# A minibinder against a DUF4262 domain-containing protein

The starting design is a 69-residue minibinder whose first strand pairs with a strand of its target, a DUF4262 domain-containing protein. All structures and binding outcomes here are computed predictions, and none comes from an assay.

Target sequence: MTGIDDFLYRQGEIIDRVGWAVTLVVPSDDDTADTAPFAYTVGLTAHDYPELIIAGLDPATSQALLNDLASRVYDKAEHFRHGQRIGDLIAGYDAVIIDGDPTEQLHPGGAIGRYGPDRVRLQQVVWPDRHGRFPWDTAYGFPSAAQPLIGQP

Starting design: MSKSEKELNVTIVLGDKPGLYALAPQNEDGSISVYVYVPEPKDGKSPFSEEEIKKAVEEILKIAKEVFQ

Structure prediction before any mutation:
Amino acid sequence: MTGIDDFLYRQGEIIDRVGWAVTLVVPSDDDTADTAPFAYTVGLTAHDYPELIIAGLDPATSQALLNDLASRVYDKAEHFRHGQRIGDLIAGYDAVIIDGDPTEQLHPGGAIGRYGPDRVRLQQVVWPDRHGRFPWDTAYGFPSAAQPLIGQP
Amino acid sequence: MSKSEKELNVTIVLGDKPGLYALAPQNEDGSISVYVYVPEPKDGKSPFSEEEIKKAVEEILKIAKEVFQ
Repeated sequence: MTGIDDFLYRQGEIIDRVGWAVTLVVPSDDDTADTAPFAYTVGLTAHDYPELIIAGLDPATSQALLNDLASRVYDKAEHFRHGQRIGDLIAGYDAVIIDGDPTEQLHPGGAIGRYGPDRVRLQQVVWPDRHGRFPWDTAYGFPSAAQPLIGQP
Repeated sequence: MSKSEKELNVTIVLGDKPGLYALAPQNEDGSISVYVYVPEPKDGKSPFSEEEIKKAVEEILKIAKEVFQ
């Protein structure tokens, strides 16, 4: 079994047992300084649900937040709507769900490779700054590149 | 949550040149296995040097430890 085939096989077994896998995309030293890290699920597509994506946070936080939301989809049959505020994910803050499409920066390549580009939909979990403001708010406290978006609020 | 009842796992993609892929499942005994997948050499030349691979593996292990803590 080749390296990529072994990877796909092992990841597929995990998805079959757990329901999803989280992929963390971490910039290397060769990437530009404004390259945001991001993470996405692989597996929700098989159950006719968008993959979840989050950008601009550290890997451990990203993985924890995506696992929490993905488990709500699988275990509680929750469906998040475009523009839905989620008040019980990040202590002290609301997050916002947006629907959108893959971009050059936010490309869920592992999901697209597994399911095909026509099957994969995306929902992004958008986190606020320390004052509860989002990237589309005028006074948002981070540069626009810190949390790239797959769509509009 | 039911996270403690499910097998924890993570896939790590480091860089975009083409990126190094790793799968880091947690074993039943709590230890972490890390499987690193490096693109096959073309015409005897790998897209990554040995030093680049070693650095990437170290970064992947650091990320995996942070994720599984």

Binder T11, V13 and G15 form backbone hydrogen bonds with target V22, L24 and V26. On the binder's other strands, Y21, L23 and Y37 rest against the target helix that carries F7, R10 and I14. The binder's own helix brings I63 and V67 against target P59. Each trial makes replacements in the current lead, the best design so far, and is compared with it.

## The paired strand and the sheet behind it

Trial 1. If T11D and Y21F are made together, binding to the target is likely to be poorer. Binder T11, on the paired strand, packs against target F7 and T23 and hydrogen-bonds to Q11. D11 keeps only backbone bonds, and the pose shifts. On the second strand, F21 retains target F7 and adds I4. Placing a charge in the threonine's snug site is the likelier cause, although neither replacement is tested alone.

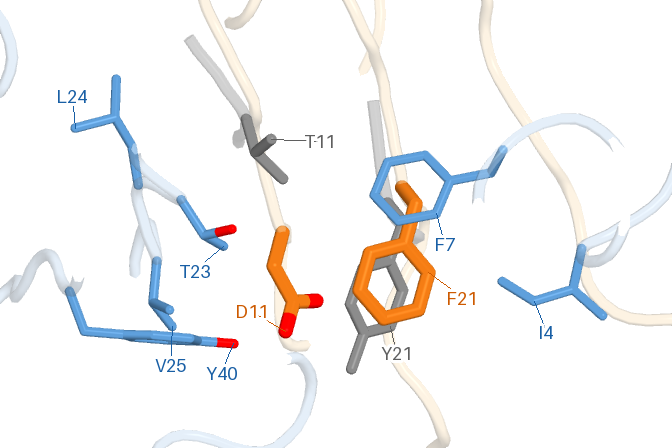
T11D and Y21F near target I4, F7, T23 and L24, with the old binder laid onto the new pose; old side chains are gray, new ones orange and target residues blue. Only one of the repeated predictions is pictured each time, with dashes for its possible hydrogen bonds; the discussion ignores those that don't recur across predictions.

Trial 2. S2F with L14D appears, in the prediction, to impair binding. Binder S2 has no stable target contact, while L14 lies against target V26 and S28. The variant cannot be placed reliably, so its contacts are unknown. Exchanging leucine for a negative charge near target D30 and D31 is a plausible reason.

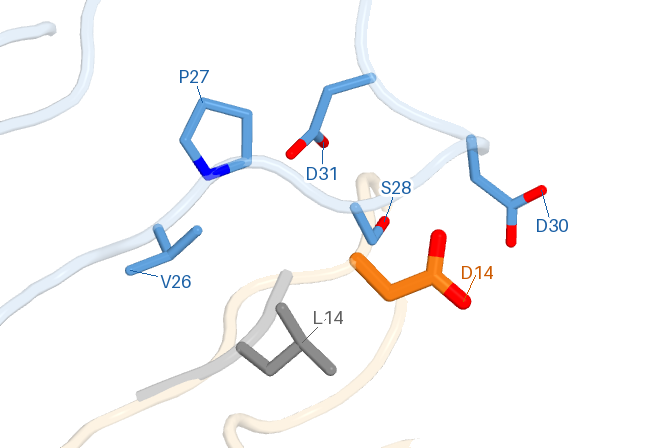
L14D laid onto the earlier pose, near target V26, S28, D30 and D31.

Trial 3. For E7I with Y21F, the predicted effect on binding is about neutral. Binder loop residue 7 trades a salt bridge with target R17 for hydrophobic contact with I14, and F21 again reaches target I4 as the pose shifts. The gains and losses may cancel, and the result points further to T11D as the difficulty in trial 1. The starting design remains the current lead.

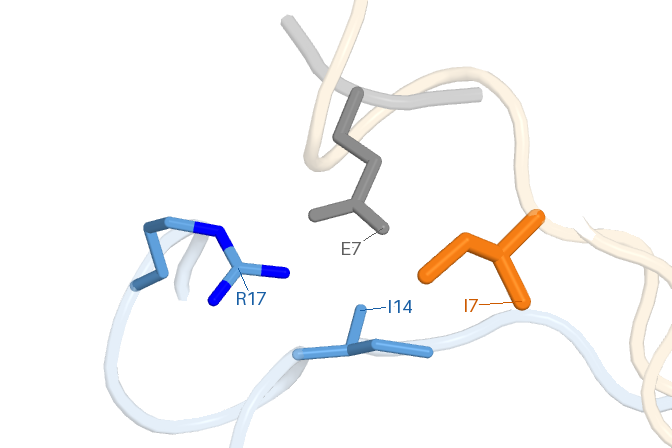
E7I near target I14 and R17, with the old binder laid onto the new pose.

Trial 4. The A22P variant is predicted to be far less able to bind the target. Binder A22 only grazes target F7, yet with proline no dependable pose emerges. Proline lacks a backbone NH and fits poorly within a sheet, so it probably disturbs the second strand, which presents Y21 and L23.

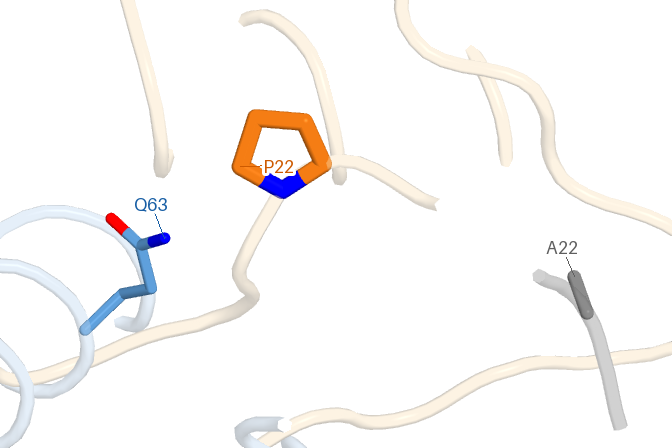
A22P laid onto the earlier pose, with target Q63.

## The binder helix and position 12

Trial 5. If E66M is made, binding is likely to be comparable. Glutamate and methionine alike only brush target A60 from the binder helix, so the position seems too peripheral for the added hydrophobicity to count. The replacement is not kept.

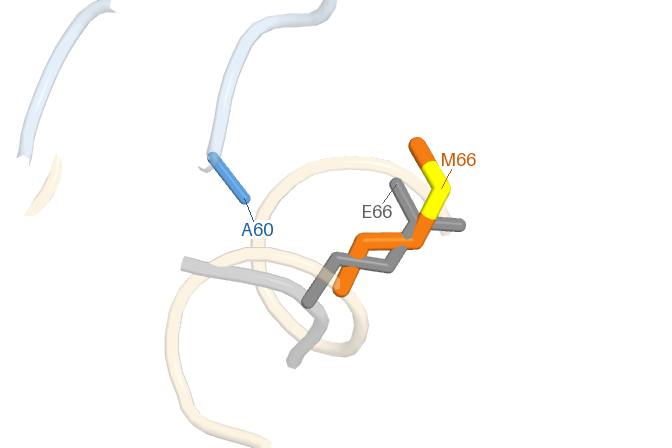
E66M beside target A60.

Trial 6. I12V with E59Q appears to improve predicted binding. On the binder helix, E59 has no lasting contact, whereas Q59 lies against target S28 and D29 and hydrogen-bonds to D29 and the backbone of P27. A neutral amide can donate hydrogen bonds to this acidic loop, which would tend to repel glutamate. The pose shifts, and binder residue 12 goes from skimming target L24 to resting on S28. Either replacement may contribute, and both enter the current lead.

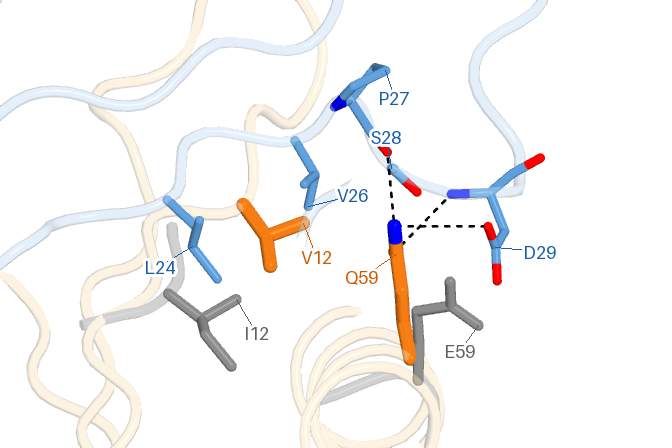
E59Q and I12V near target L24, V26, P27, S28 and D29.

Trial 7. For V12I with V57A, the computed effect is favorable. The restored binder I12 touches target S28 just as valine does, and helix position 57 makes no regular target contact with either side chain. Binder V67 gains contact with target P59, but the contacts do little to explain the gain. The current lead now differs from the start by E59Q and V57A.

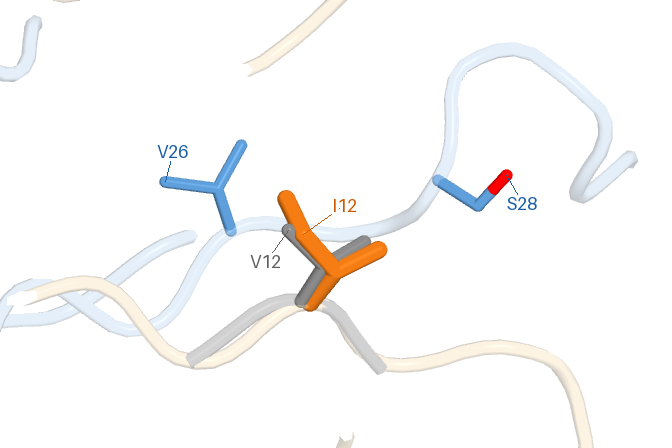
V12I near target V26 and S28.

## The N-terminal loop and the first strand

Trial 8. K3L with I12F is predicted to leave the binder far less able to bind. In the current lead, binder K3 touches target V18 and forms a salt bridge with D75; leucine keeps only the V18 contact. F12 adds target V26, but binder L14 loses target D31 and V67 loses P59. The missing charge, the bulkier ring or both could be responsible.

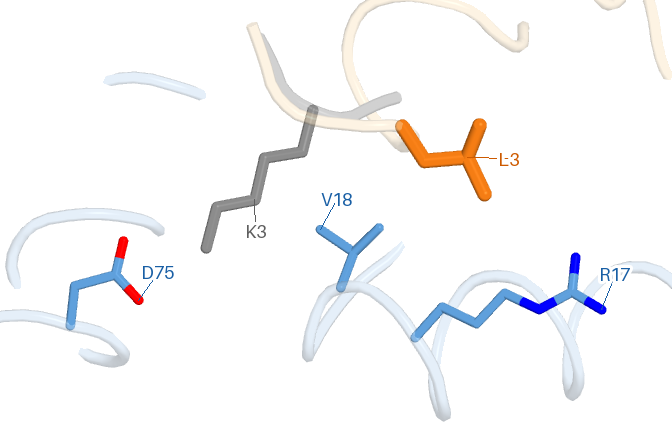
K3L near target R17, V18 and D75.

Trial 9. If K3D and Y21K are made, binding is likely to be about the same. Binder D3 gives up target V18 and D75 but forms a salt bridge with R17, which may compensate. K21 lies against target I4 and F7, suggesting that lysine's long carbon chain can stand in for the tyrosine ring. Neither is carried forward.

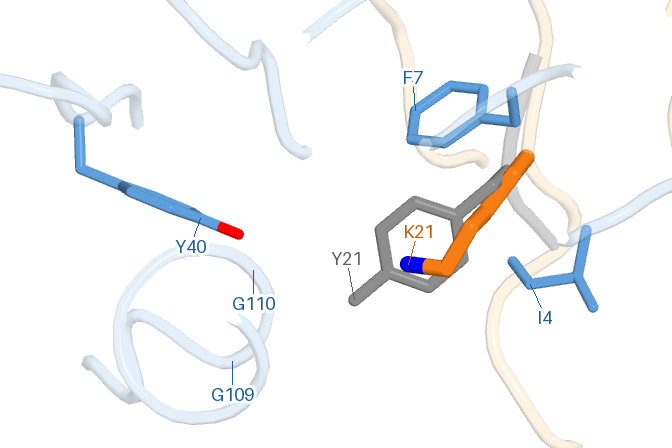
Y21K near target I4, F7 and Y40.

Trial 10. L14Y appears to have little effect on computed binding. Binder L14 now rests against target S28, D30 and D31. Tyrosine keeps only S28, while neighboring binder V13 picks up target V25 and P27. The end of the strand seems to accept another large, uncharged residue, and the current lead stays as it is.

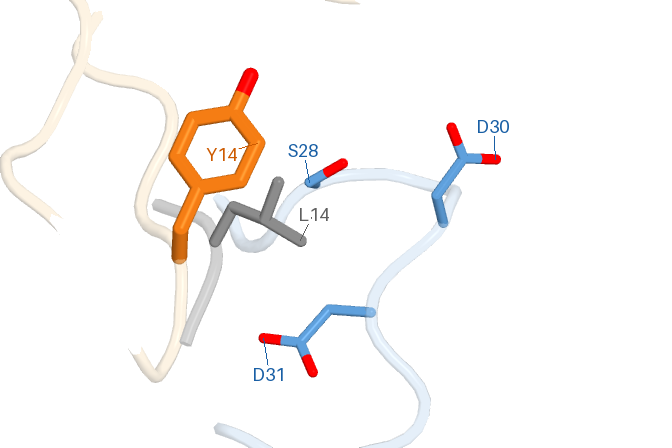
L14Y near target S28, D30 and D31.

Trial 11. For K3Y with I63T, the predicted effect is unfavorable. Binder Y3 moves to target I14 and has no salt bridge. On the binder helix, I63 spans target V26 and P59, while the smaller, more polar threonine reaches only P59. Both losses are credible causes, and this trial cannot separate them.

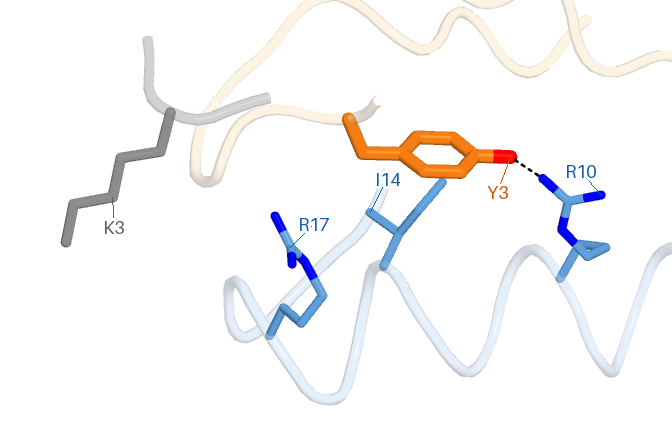
K3Y near target R10, I14 and R17, with the old binder laid onto the new pose.

Trial 12. The L14G variant is expected to be less able to bind. Leucine's packing against the target loop dwindles to a faint contact with D31, and binder G15 loses its backbone hydrogen bond to that residue. Since tyrosine is tolerated, position 14 seems to need some bulk, perhaps also to steady the end of the strand.

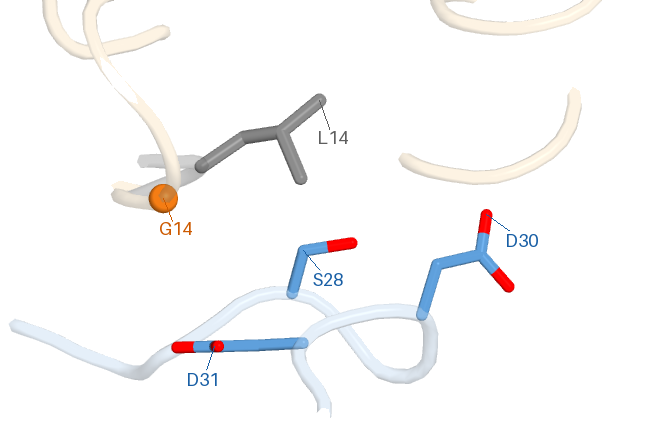
L14G near target S28, D30 and D31.

Trial 13. If L8F and N9K are made, binding is likely to be much poorer. In the current lead, binder L8 sits against target L24, and N9 hydrogen-bonds to target Q11 and the backbone of L24. The variant has no trustworthy pose. Two larger side chains may crowd the start of the paired strand, but that remains a guess.

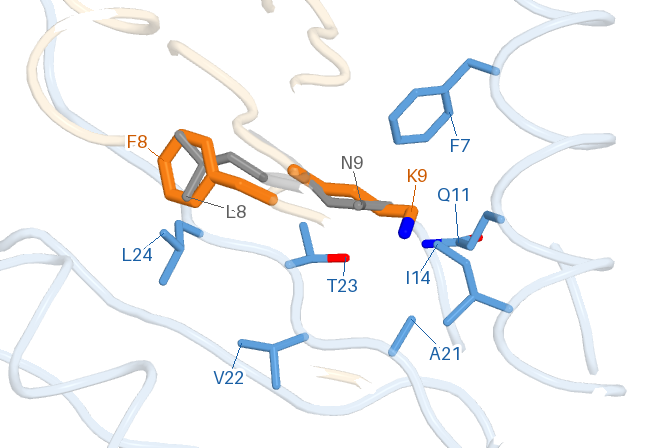
N9K and L8F near target Q11, I14, V22 and L24.

Trial 14. K3L with V10M appears to impair predicted binding severely. Binder L3 touches target R17 and V18 but again lacks the D75 salt bridge. M10 extends valine's contact with target L24 to include V26. As in trial 8, binder L14 loses target D31 and V67 loses P59. K3L is common to both trials, but each also enlarges a residue on the paired strand, so the cause stays open.

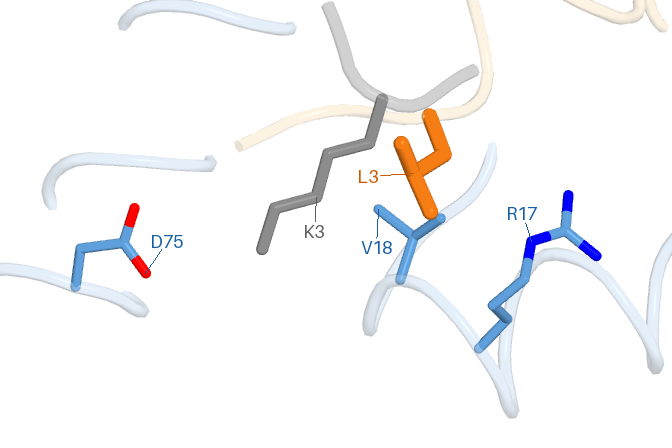
K3L near target R17, V18 and D75.

## The sheet face and its flanking loops

Trial 15. For L23I with P25D, the computed effect is favorable. Binder L23 covers target F7 and R10, and isoleucine covers I14 as well. P25 only grazes target R10, and D25 holds no contact. The pose shifts, bringing binder E5 into a salt bridge with target R17 and K6 against W20. Isoleucine's branched shape suits a strand, and removing proline may also ease the backbone, so the credit cannot be assigned. Both join the current lead.

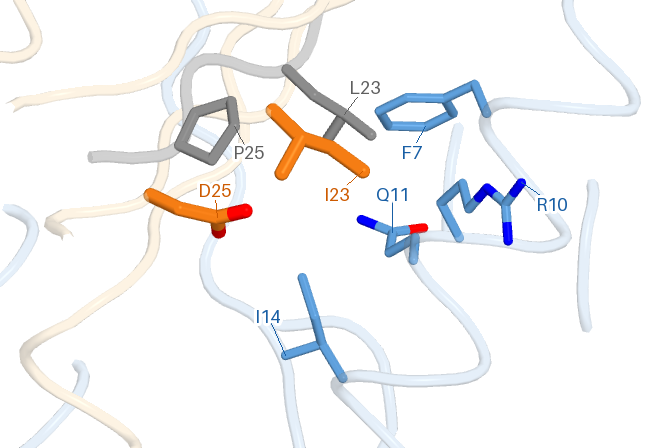
L23I and P25D near target F7, R10, Q11 and I14.

Trial 16. K6T with I12L is predicted to leave the binder less able to bind. Binder K6 lies along target W20 and N67, with a backbone hydrogen bond to N67, and the shorter threonine keeps none of this. Binder residue 12 moves from target L24 to V26 and S28, and in the shifted pose E7 replaces E5 as the partner of target R17. Losing the lysine's reach may matter, though I12L could contribute too.

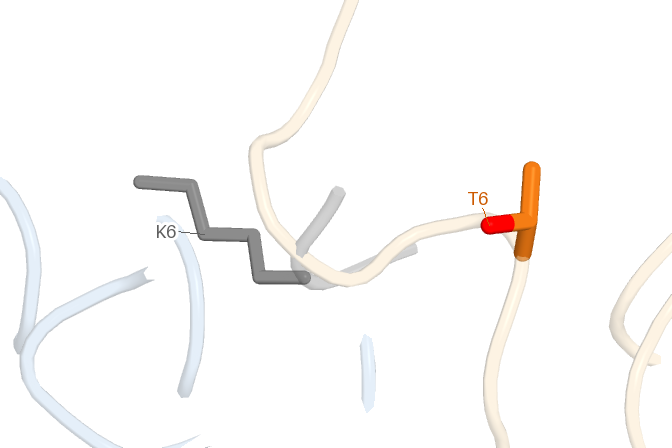
K6T with the old binder laid onto the new pose, where no target residue is close enough to be drawn.

Trial 17. If P39K is made, binding is likely to be better. Binder P39, in the loop after the third strand, makes no consistent contact, while lysine reaches target I4, presumably with its carbon chain. Elsewhere, binder D16 gains hydrogen bonds to target S28, though Q59 loses one to D29. The benefit may therefore be partly indirect. This variant becomes the current lead.

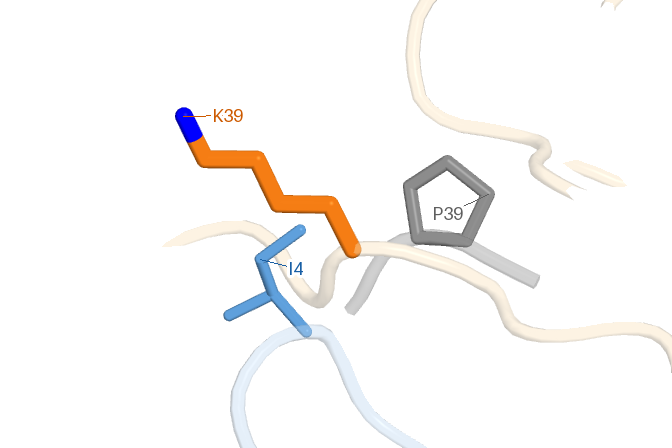
P39K beside target I4.

Trial 18. D16A appears to impair computed binding greatly. Binder D16, in the loop after the paired strand, hydrogen-bonds to target S28 and its backbone, despite lying near the like charge of D31. Alanine only skims this loop. Binder L14 also loses target S28, and K55 loses its salt bridge with target D30. The aspartate's hydrogen bonds seem to outweigh the repulsion and help hold the neighboring contacts together.

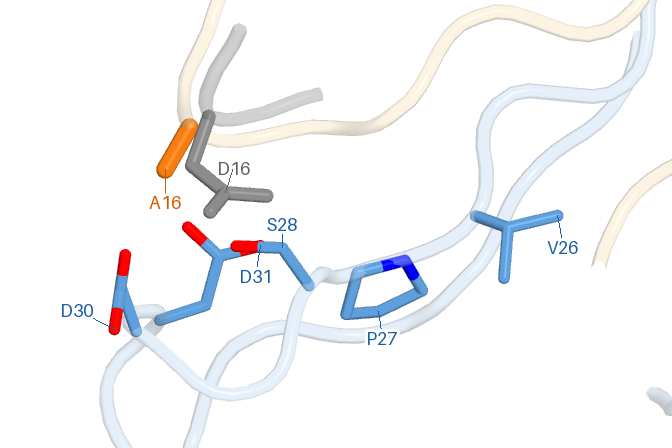
D16A near target V26, P27, S28, D30 and D31.

Trial 19. For Y21G, the predicted effect is unfavorable. Binder Y21 covers target I4 and F7, and glycine reaches neither. Binder T11 also loses its hydrogen bond to target Q11, and K39 loses I4. Since phenylalanine and lysine each occur here in variants that hold level, the need seems to be for nonpolar bulk rather than tyrosine itself. Glycine may also loosen the strand.

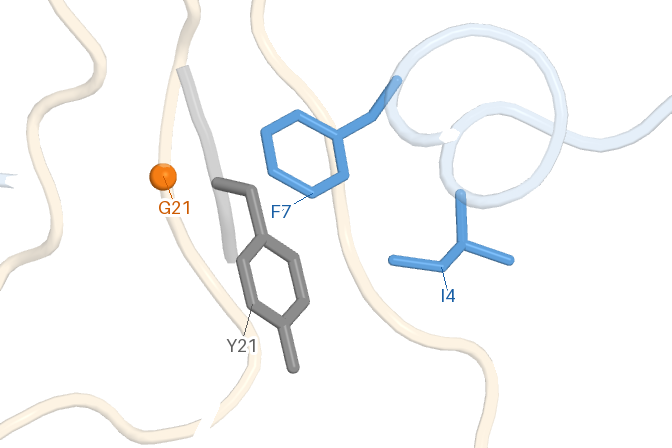
Y21G near target I4 and F7.

## The whole interface

The best design overall comes from trial 17 and carries L23I, P25D, P39K, V57A and E59Q. It is predicted to bind far better than the starting design, and its interface is modelled with confidence.

Final design: MSKSEKELNVTIVLGDKPGLYAIADQNEDGSISVYVYVKEPKDGKSPFSEEEIKKAAEQILKIAKEVFQ

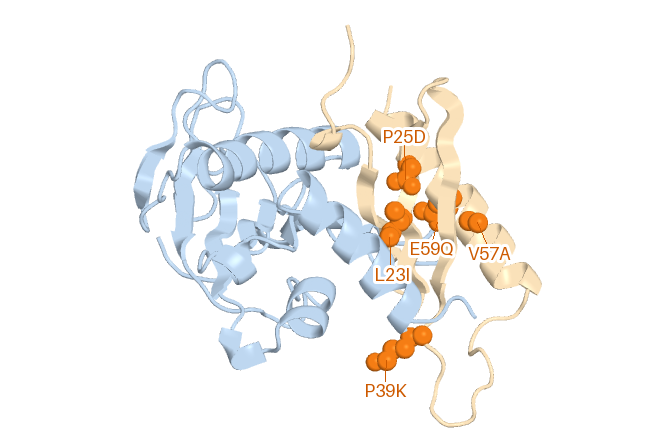
The final complex, with the target pale blue, the binder pale orange and side chains that differ from the start shown as orange spheres.

The predictions favor a binder that pairs its backbone with target V22, L24 and V26 through positions 11, 13 and 15. Threonine suits binder position 11, where it both packs and hydrogen-bonds to target Q11, and compact branched residues suit 10 and 12. The target helix face of I4, F7 and I14 favors nonpolar cover, supplied by a large side chain at binder position 21, isoleucine at 23, tyrosine at 37 and the lysine chain at 39. Binder I63 and V67 give similar cover to target P59.

At the target's acidic loop, S28 to D31, the predictions favor well-placed polar groups: binder D16 and Q59 for hydrogen bonds, and K17 and K55 for salt bridges with target D30. Binder position 14 needs a sizable uncharged side chain beside them. At the other end, binder E5 pairs with target R17, and K6 lies along W20.

The clearest things to avoid are proline at binder position 22, alanine at 16 and glycine at 14 or 21. Evidence from paired replacements also argues, less firmly, against aspartate at 11 or 14, uncharged residues at 3, threonine at 6 or 63, and larger side chains at 8, 9, 10 and 12.